# Side-chain replacements in a minibinder against erythronate-4-phosphate dehydrogenase

The target is erythronate-4-phosphate dehydrogenase, represented by this sequence: MKIGIIGAGNIGGNLTRRLTALGHDVSVANSRGPHTLTALAEETGATPVPVEEAARGAEIVVVTVPLKRVPDLPSGVLDGAADGVAVIDTGNYYPQQRDGRIAGIEDEGLTESRWTERHLGHPVVKAFNGTYAQDILDRPRPAGAPDRMALPVAGDDEAAKAKVRALIDGLGFDTVDAGGIDDSWRQQPDTPVYGLREGVDGVTQALAQASPERPAAFRG

The starting minibinder has this sequence: MLLEELKKQLEVFKSIYGEKDDKKIIEIFNKNAEKFKAVMDKIFSTYPDLDDDDYNQAYMQLSRGDRSAEHTRLFFKVMIEVVEKQIKELEQ

Backbone model:
């Protein structure tokens, strides 16, 4: 599958490693330029590209930049994507630690992924946002394994969500359908599922236990 | 933070990560949490291109108050990975 990865931090780097090892055609970009990605490209066989080219022909695009950097992405960054592209949003809002106050989230009450969709101009599927990057390398298990981790997946586009769930299954994880993007607060950093390393039943239970109120420690 | 300071912090984090006693590693974290946060805050402010997502995730998990030894060890592992990545960048 043709996959574009925007962001080469720990999540983007480890997704690049796993997806190329599975035989996907991966293009990877960051804000510093493709010359800074030579080591990752040599290790994995991924194609380093400028950010404007990462989505070209892609059937899946992974947006994995700090949330505060989403508005800095070029206008039309997704325009060259294949018809029916699924766009994965891995982002998290860390107002006190990193992102500062984001008015769309704080004052308008947008979920983190709804805010991201506004800037991208495209629907997203929220996934991987509560997954430790090292677990992408260390915790894959075959289908049916009793200790297989499950990941929550939220999105409004059912076809896009199905593509993302299939990708995650191929990566060695189960999935739990966490609803639409307006339901995706259930997997945000303040919630029980965030960082959870459990199977389908544990993730399902944690999503059900989430509170819609964001505590003061998680506000800007 | 200079290269030699990063190397010193790396050795501290590795020593703690090597603690096999569940109760001890949680106690070390609980006694020193503010100090570890201050070190990491200085690192990320000194090197703003460094990826802080895994650190923020691990820190927020522990901040919710459900502190297992597994999550505490993961927090130290993540700090080690951040510091090692920056040391490698500086030595190139």
């Amino acid at each position: 599958m043709k996959i574009g990865i925007i962001g080469a931090g720990n999540i983007g780097g480890n997704l690049t490693r796993r997806l190329t090892a599975l035989g996907h055609d991966v293009s990877v970009a960051n804000s510093r330029g493709p010359h800074t990605l030579t080591a990752l490209a040599e290790e994995t066989g991924a194609t380093p590209v400028p950010v404007e080219e990462a989505a070209r022909g892609a059937e899946i695009v992974v947006v994995t930049v700090p949330l505060k950097r989403v508005p800095d992405l070029p206008s039309g960054v997704l325009d060259g994507a294949a018809d029916g592209v699924a766009v994965i949003d891995t982002g998290n809002y860390y107002p006190q630690q990193r992102d500062g106050r984001i008015a769309g989230i704080e004052d308008e009450g947008l979920t983190e992924s709804r805010w991201t969709e506004r800037h991208l101009g495209h629907p997203v599927v929220k996934a991987f946002n509560g997954t430790y990057a090292q677990d992408i390398l260390d915790r894959p298990r075959p289908a049916g394994a009793p200790d297989r981790m499950a990941l929550p997946v939220a999105g409004d586009d059912e076809a896009a969500k199905a593509k993302v769930r299939a990708l995650i299954d191929g990566l060695g994880f189960d999935t739990v359908d966490a609803g639409g993007i307006d339901d995706s607060w259930r997997q945000q950093p303040d919630t029980p599922v965030y960082g959870l390393r459990e199977g389908v039943d544990g993730v399902t239970q944690a999503l059900a236990q989430a509170s819609p109120e964001r505590p003061a420690a998680f506000r800007g | 933070m200079l290269l030699e300071e990063l190397k010193k912090q790396l050795e501290v984090f590795k020593s703690i990560y090597g603690e096999k006693d569940d109760k001890k590693i949680i106690e070390i974290f609980n006694k020193n949490a503010e100090k570890f946060k201050a070190v990491m805050d200085k690192i990320f402010s000194t090197y703003p291109d460094l990826d802080d997502d895994d650190y923020n995730q691990a820190y927020m998990q522990l901040s919710r108050g459900d502190r297992s030894a597994e999550h505490t060890r993961l927090f130290f592992k993540v700090m080690i990975e951040v510091v090692e990545k920056q040391i490698k960048e500086l030595e190139q």

All structures and binding effects here are computed rather than measured, and may be mistaken.

## The binder's third helix and its surroundings

Trial 1 puts methionine in place of Arg64, in the binder's third helix. Of the two designs, the better predicted binder is the starting one, which remains the current lead. Arg64 hydrogen-bonds to the backbone of target Thr191 and Tyr194 and rests against Pro192 in the same loop. Methionine cannot donate such bonds, a plausible cost, although the variant cannot be placed reliably on the target.

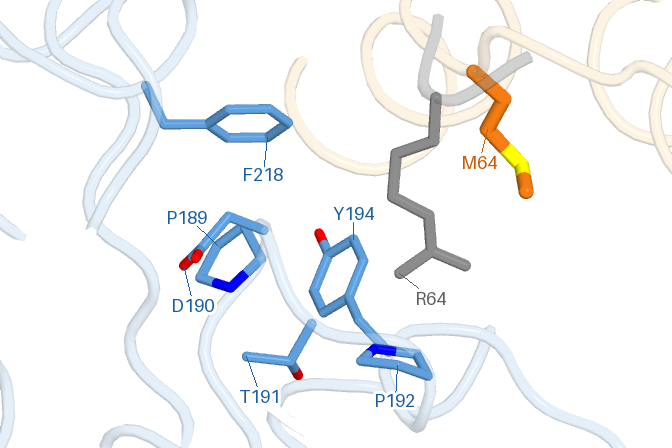
Methionine (new, orange) in place of Arg64 (old, gray), overlaid on the earlier pose, with target residues including Thr191, Pro192 and Tyr194 in blue. The close-ups each come from a single predicted structure, whose polar contacts are dashed; the discussion ignores those that don't recur across predictions.

Trial 2 has serine in place of Asp53, in the same helix. The predicted effect on binding is neutral, and the current lead is kept. Aspartate forms a salt bridge with target Arg98, whereas serine only grazes that residue and Tyr94. The bridge apparently contributes little in this pose.

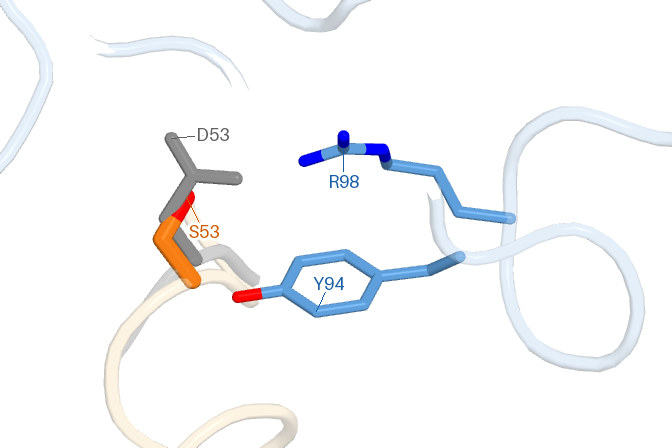
Serine in place of Asp53, with target Tyr94 and Arg98.

Trial 3 combines tryptophan in place of Gln57 with methionine in place of Arg64. Compared with the current lead, the pair is predicted to reduce affinity. Gln57, midway along the third helix, bonds to the backbone of target Gly130 and fits against Tyr132 and Tyr194. Tryptophan may be too bulky there, but no dependable pose emerges, and the methionine is already unfavorable alone.

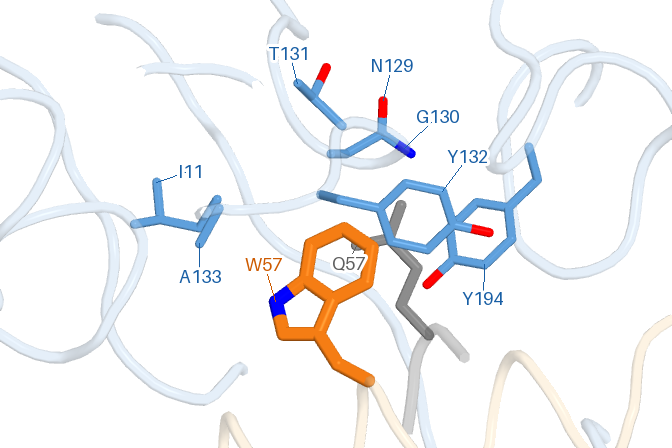
Tryptophan in place of Gln57, with target Gly130, Tyr132 and Tyr194.

Trial 4 puts asparagine in place of Lys85, in the fourth helix. The calculations predict essentially unchanged binding, so lysine stays. Both side chains only brush target Asn10. The pose does shift: binder Asp51 trades target Gly9 and Asn10 for Arg98, and binder Asp49 gains a hydrogen bond to target Ser31. These exchanges may roughly cancel.

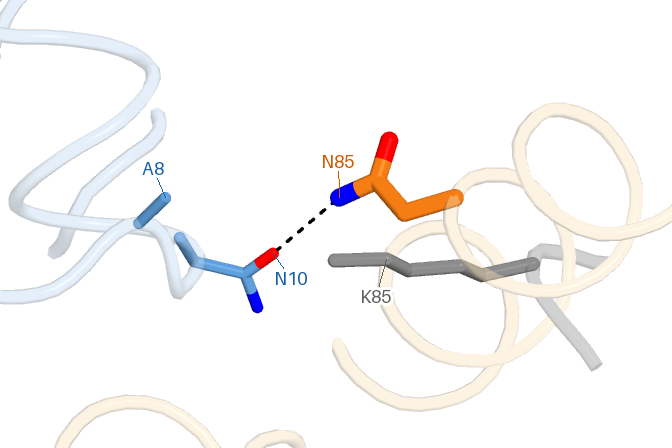
Asparagine in place of Lys85, with target Ala8 and Asn10.

Trial 5 pairs threonine in place of Arg64 with glutamine in place of Glu70. Between this variant and the current lead, the prediction favors the lead. Threonine is probably too short for arginine's backbone bonds, and neutral glutamine cannot reproduce the salt bridge from the fourth helix's Glu70 to target Arg197. The variant's placement is uncertain, and neither replacement can be singled out.

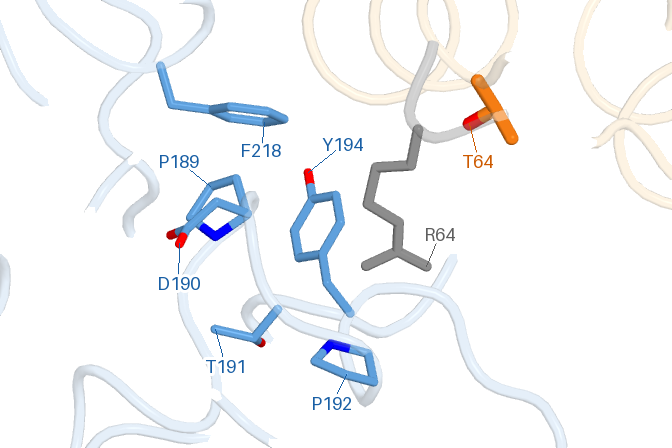
Threonine in place of Arg64, overlaid on the earlier pose, with target Thr191, Pro192 and Tyr194.

## The edge near target Arg32, Gln97 and Arg98

Trial 6 introduces tryptophan in place of Asp49, in the loop before the third helix. The computed effect is unfavorable for binding, and aspartate stays. Asp49 makes only glancing contact with target Arg32, and the variant has no trustworthy pose, so the contacts do not explain the loss.

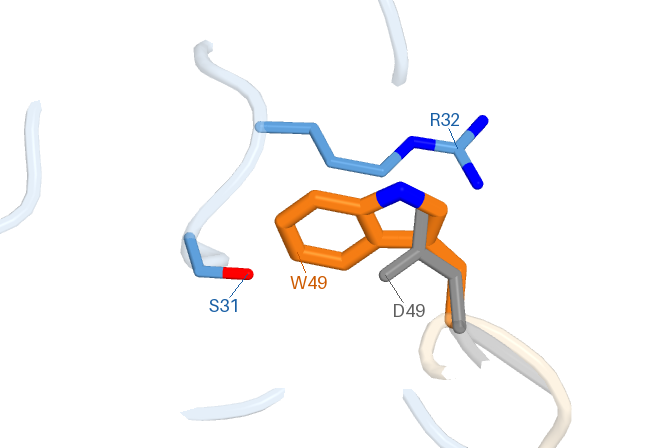
Tryptophan in place of Asp49, with target Ser31 and Arg32.

Trial 7 introduces proline in place of Asp52, at the start of the third helix. Relative to the current lead, it is predicted to enhance affinity greatly, and the variant takes over as lead. Aspartate's salt bridge to target Arg98 gives way to proline packing against Tyr94, Gln97 and Arg98. As the pose shifts, binder Phe44 meets target Gln97, and binder Asp53 exchanges its own salt bridge for hydrogen bonds to target Asn92 and Tyr94. Binder Asp51 releases target Gly9 and Asn10. Proline suits a helix's first turn, and its ring may fit this surface better than a carboxylate does.

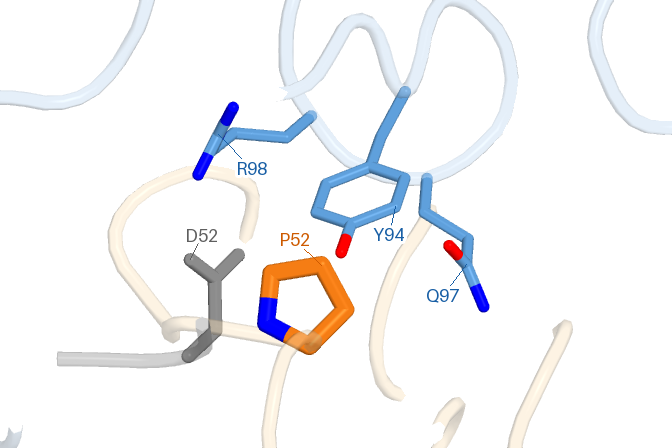
Proline in place of Asp52, with target Tyr94, Gln97 and Arg98.

Trial 8 puts histidine in place of Asp41, in the second helix. In the calculations it weakens binding, and it is set aside. Aspartate skims target Gln97 and histidine skims Gln96, contacts too slight to account for the result.

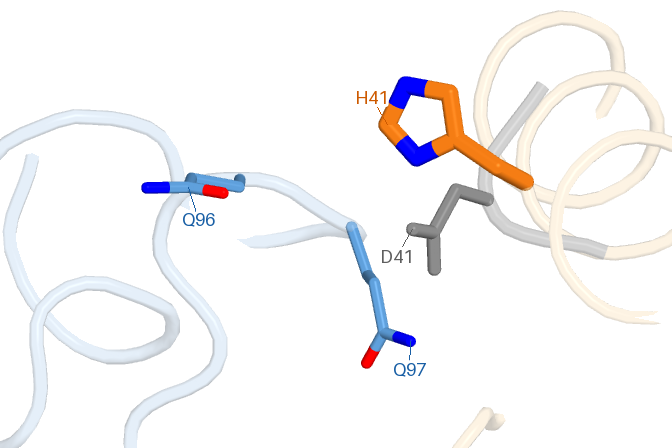
Histidine in place of Asp41, with target Gln96 and Gln97.

## The target loop around Pro192

Trial 9 again puts methionine in place of Arg64, now with binder Pro52 present. Of the two designs, the current lead is expected to bind better. Here arginine forms a salt bridge with target Asp190 and hydrogen bonds to the backbone of Thr191, Pro192 and Tyr194. Methionine merely lies against Thr191 and Pro192. Binder Gln61 gains bonds to this loop, but these apparently do not make up for the lost polar contacts.

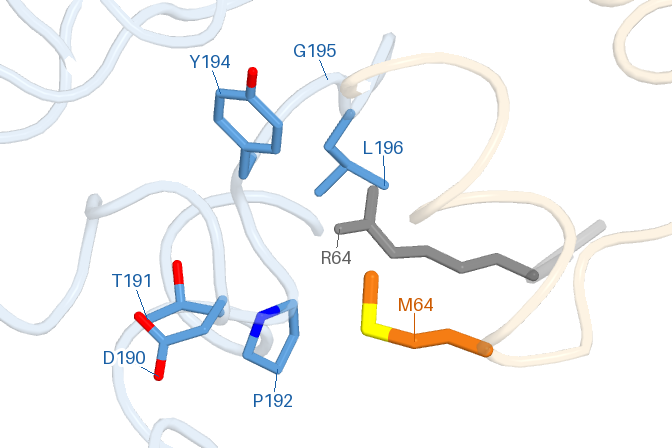
Methionine in place of Arg64, with target Asp190, Thr191 and Pro192.

Trial 10 has threonine in place of Gln61, one helical turn earlier. The predicted effect is strongly unfavorable, so glutamine stays. Gln61 hydrogen-bonds to the backbone of target Gly195. The variant cannot be positioned with confidence, but threonine probably lacks the reach, and its branched side chain is less suited to a helix.

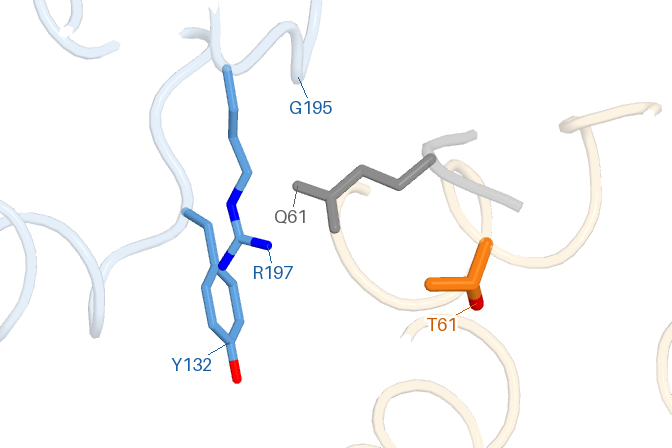
Threonine in place of Gln61, overlaid on the earlier pose, with target Tyr132, Gly195 and Arg197.

Trial 11 puts serine in place of both Asp53 and Met60. Compared with the current lead, the pair is predicted to raise affinity greatly, and both are carried forward. Ser53 keeps the hydrogen bond and packing with target Tyr94, though not the bond to Asn92. Where Met60 lies against target Asp190 and Tyr194, Ser60 hydrogen-bonds to the aspartate and still touches the tyrosine. Binder Gln61 also gains bonds to the backbone of target Pro192 and Tyr194.

A small hydroxyl plausibly suits a carboxylate neighbor better than methionine does. However, the neutral result for Ser53 in trial 2 comes from a different pose, so the credit belongs to the pair.

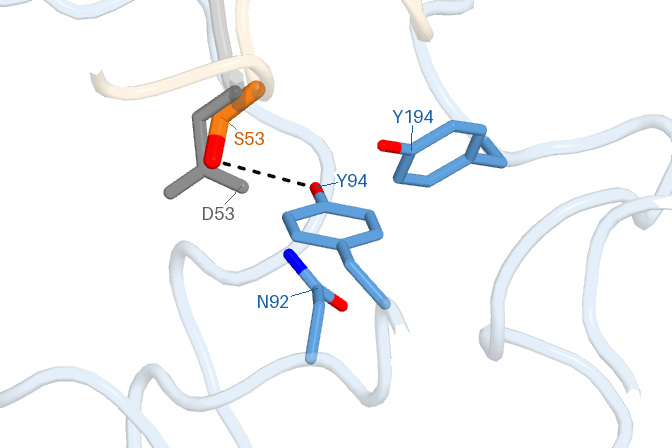
Serine in place of Asp53, with target Asn92, Tyr94 and Tyr194.

Trial 12 puts isoleucine in place of Arg64. The calculations leave binding about the same, and arginine is retained. Isoleucine gives up the salt bridge to target Asp190 and the backbone bonds, keeping only contact with Pro192. Arginine is therefore not indispensable, despite the methionine results. Perhaps binder Ser60 and Gln61 now secure the loop, but both the replacement and its background differ from the earlier trials.

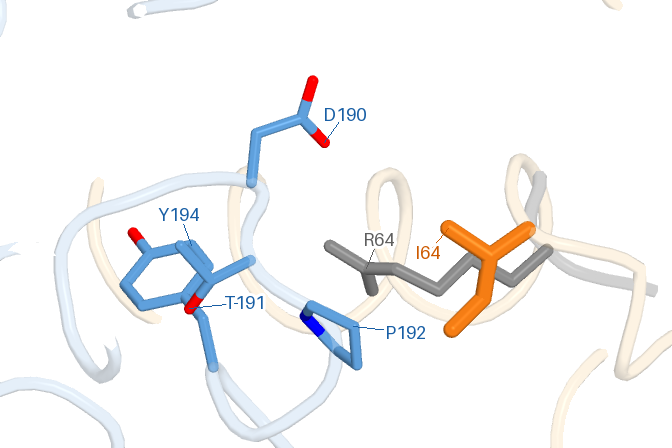
Isoleucine in place of Arg64, with target Asp190, Thr191 and Pro192.

## The patch at target Tyr132 and Ala133

Trial 13 introduces tryptophan in place of Asp54, early in the third helix. Of the two designs, the current lead is by far the better predicted binder. Both side chains touch target Tyr132, but only aspartate bonds to the backbone of Ala133. Binder Ser53 and Gln57 also lose hydrogen bonds, to target Tyr94 and Tyr132 respectively. A large ring seems a poor substitute for a compact hydrogen-bond acceptor.

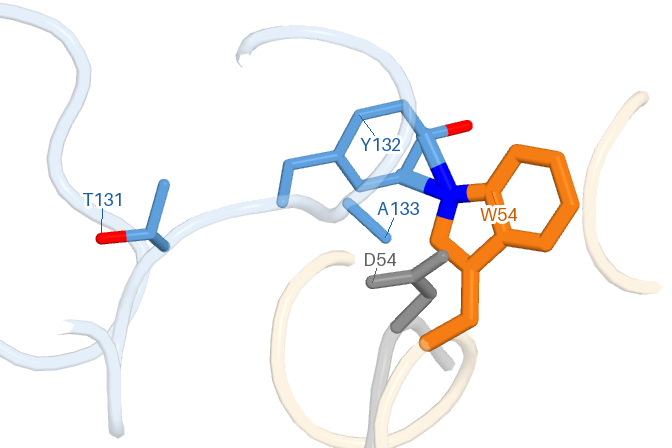
Tryptophan in place of Asp54, with target Thr131, Tyr132 and Ala133.

Trial 14 combines glutamate in place of Asp54 with leucine in place of Ala58. The modelled effect is neutral, and neither is adopted. Glutamate stays against target Tyr132 but hydrogen-bonds to Asn10 instead of Ala133. Leucine packs against target Tyr132, to which alanine makes a backbone hydrogen bond. Binder Ser53 and Gln57 again lose bonds, although Gln57 finds the backbone of target Asn129. Either the retained carboxylate or the added packing could be compensating.

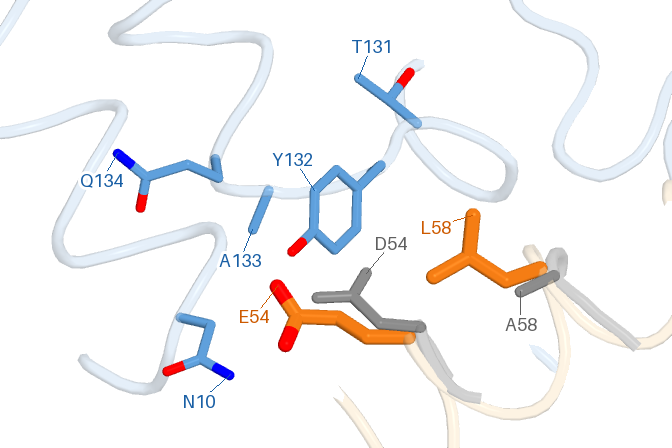
Glutamate in place of Asp54 and leucine in place of Ala58, with target Asn10, Tyr132 and Ala133.

Trial 15 introduces isoleucine in place of Asp54. Against the current lead, it is predicted to reduce affinity sharply, and aspartate stays. As with tryptophan, contact with target Tyr132 survives, while the Ala133 bond and bonds from binder Ser53 and Gln57 disappear. Two differently sized hydrophobic residues thus fare alike, suggesting that the missing carboxylate matters more than bulk.

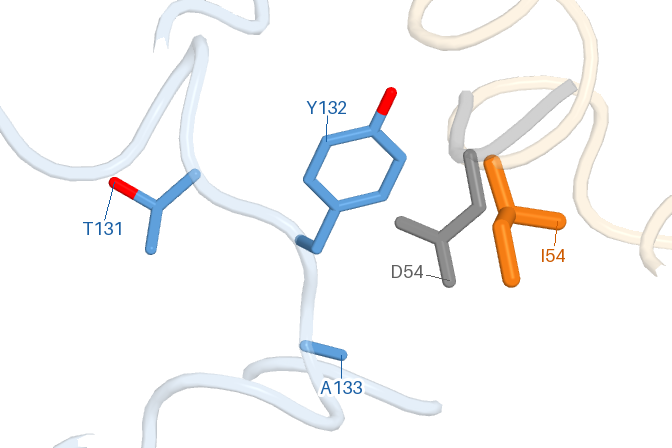
Isoleucine in place of Asp54, with target Thr131, Tyr132 and Ala133.

## Along the third helix, from target Tyr94 to Gly195

Trial 16 pairs glutamate in place of Pro52 with asparagine in place of Arg64. The calculations predict much weaker binding, and the current lead stands. In the lead, Pro52 sits against target Tyr94 and Gln97 while Arg64 engages target Asp190; the variant yields no reliable pose. Trials 7 and 12 make the loss of proline a likely cause, but asparagine is never tested alone.

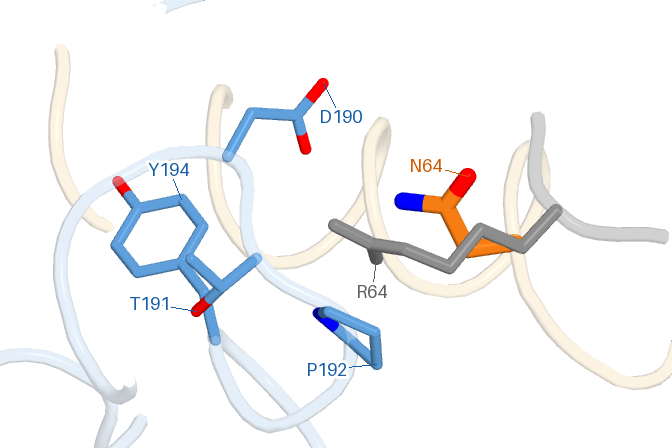
Asparagine in place of Arg64, overlaid on the earlier pose, with target Asp190, Thr191 and Pro192.

Trial 17 puts arginine in place of Gln61. Of the two designs, the variant is the better predicted binder, and it becomes the current lead. Both residues bond to the backbone of target Pro192 and Tyr194 and lie against Gly195 and Leu196, while binder Leu74 loses contact with target Arg197. The contacts therefore do not explain the gain, though a charged guanidinium group may bond more strongly to backbone carbonyls than an amide does.

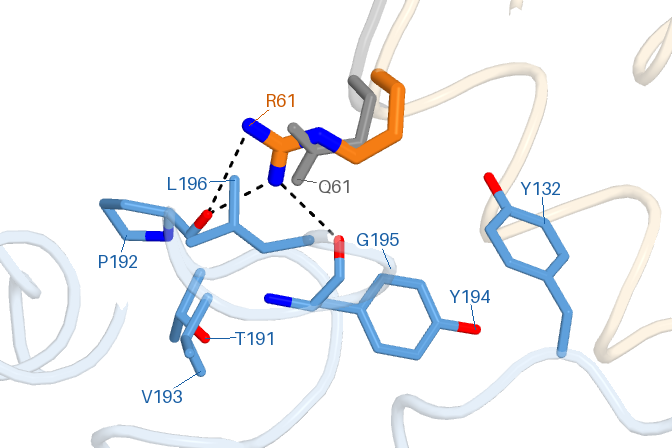
Arginine in place of Gln61, with target Pro192, Tyr194, Gly195 and Leu196.

Trial 18 puts methionine in place of Arg61. The predicted effect is strongly unfavorable, and arginine stays. Methionine loses the backbone bonds and only brushes target Tyr132 and Gly195. Binder Ser53 and Asp54 lose their hydrogen bonds too, although binder Lys37 and Asp41 gain others to target Gln96 and Gln97. Together with the threonine result, this suggests that position 61 needs both length and a hydrogen-bond donor.

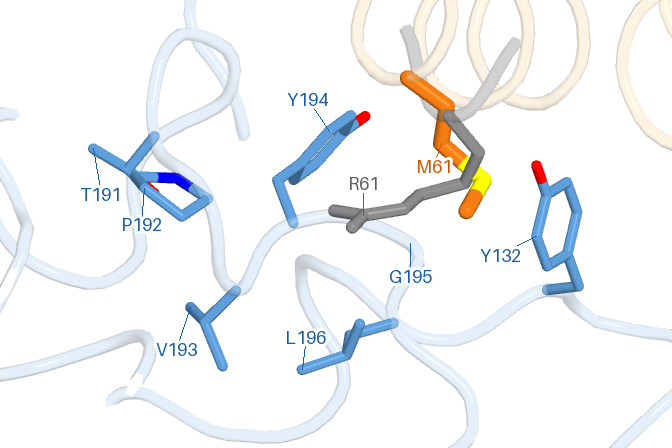
Methionine in place of Arg61, with target Tyr132, Pro192, Tyr194 and Gly195.

## The whole interface

The best design overall comes from trial 17 and is predicted to bind far better than the start. It carries proline in place of Asp52, serine in place of Asp53 and Met60, and arginine in place of Gln61.

Its sequence is: MLLEELKKQLEVFKSIYGEKDDKKIIEIFNKNAEKFKAVMDKIFSTYPDLDPSDYNQAYSRLSRGDRSAEHTRLFFKVMIEVVEKQIKELEQ

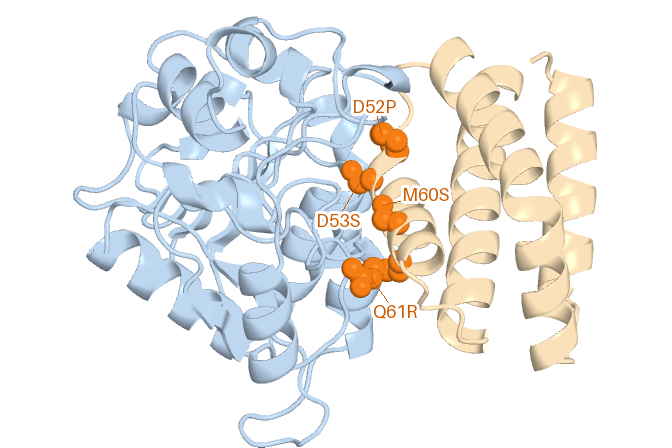
The final complex, with the target pale blue, the binder pale orange and side chains that differ from the start as orange spheres.

The predictions favor a binder whose third helix carries the interface. At its start, they favor proline at position 52 against target Tyr94 and Gln97, and a carboxylate at 54 beside target Tyr132 and Ala133. Serines at 53 and 60 are favored as a pair, bonding to target Tyr94 and Asp190. Position 61 does best with a long donor, arginine ahead of glutamine, reaching the backbone of target Pro192 and Tyr194. Arginine at 64 complements target Asp190, although isoleucine is tolerated in the design with both serines.

Binder Gln57 lies against target Gly130 through Tyr132, and binder Glu70 forms salt bridges with target Arg139 and Arg197. Neither is replaced alone, so the case for keeping them rests mainly on their modelled contacts.

The predictions disfavor hydrophobic residues at binder position 54, threonine or methionine at 61, and methionine at 64, as well as tryptophan at 49 and histidine at 41 on the periphery. Where this target exposes its backbone, they generally favor a polar side chain long enough to bond with it.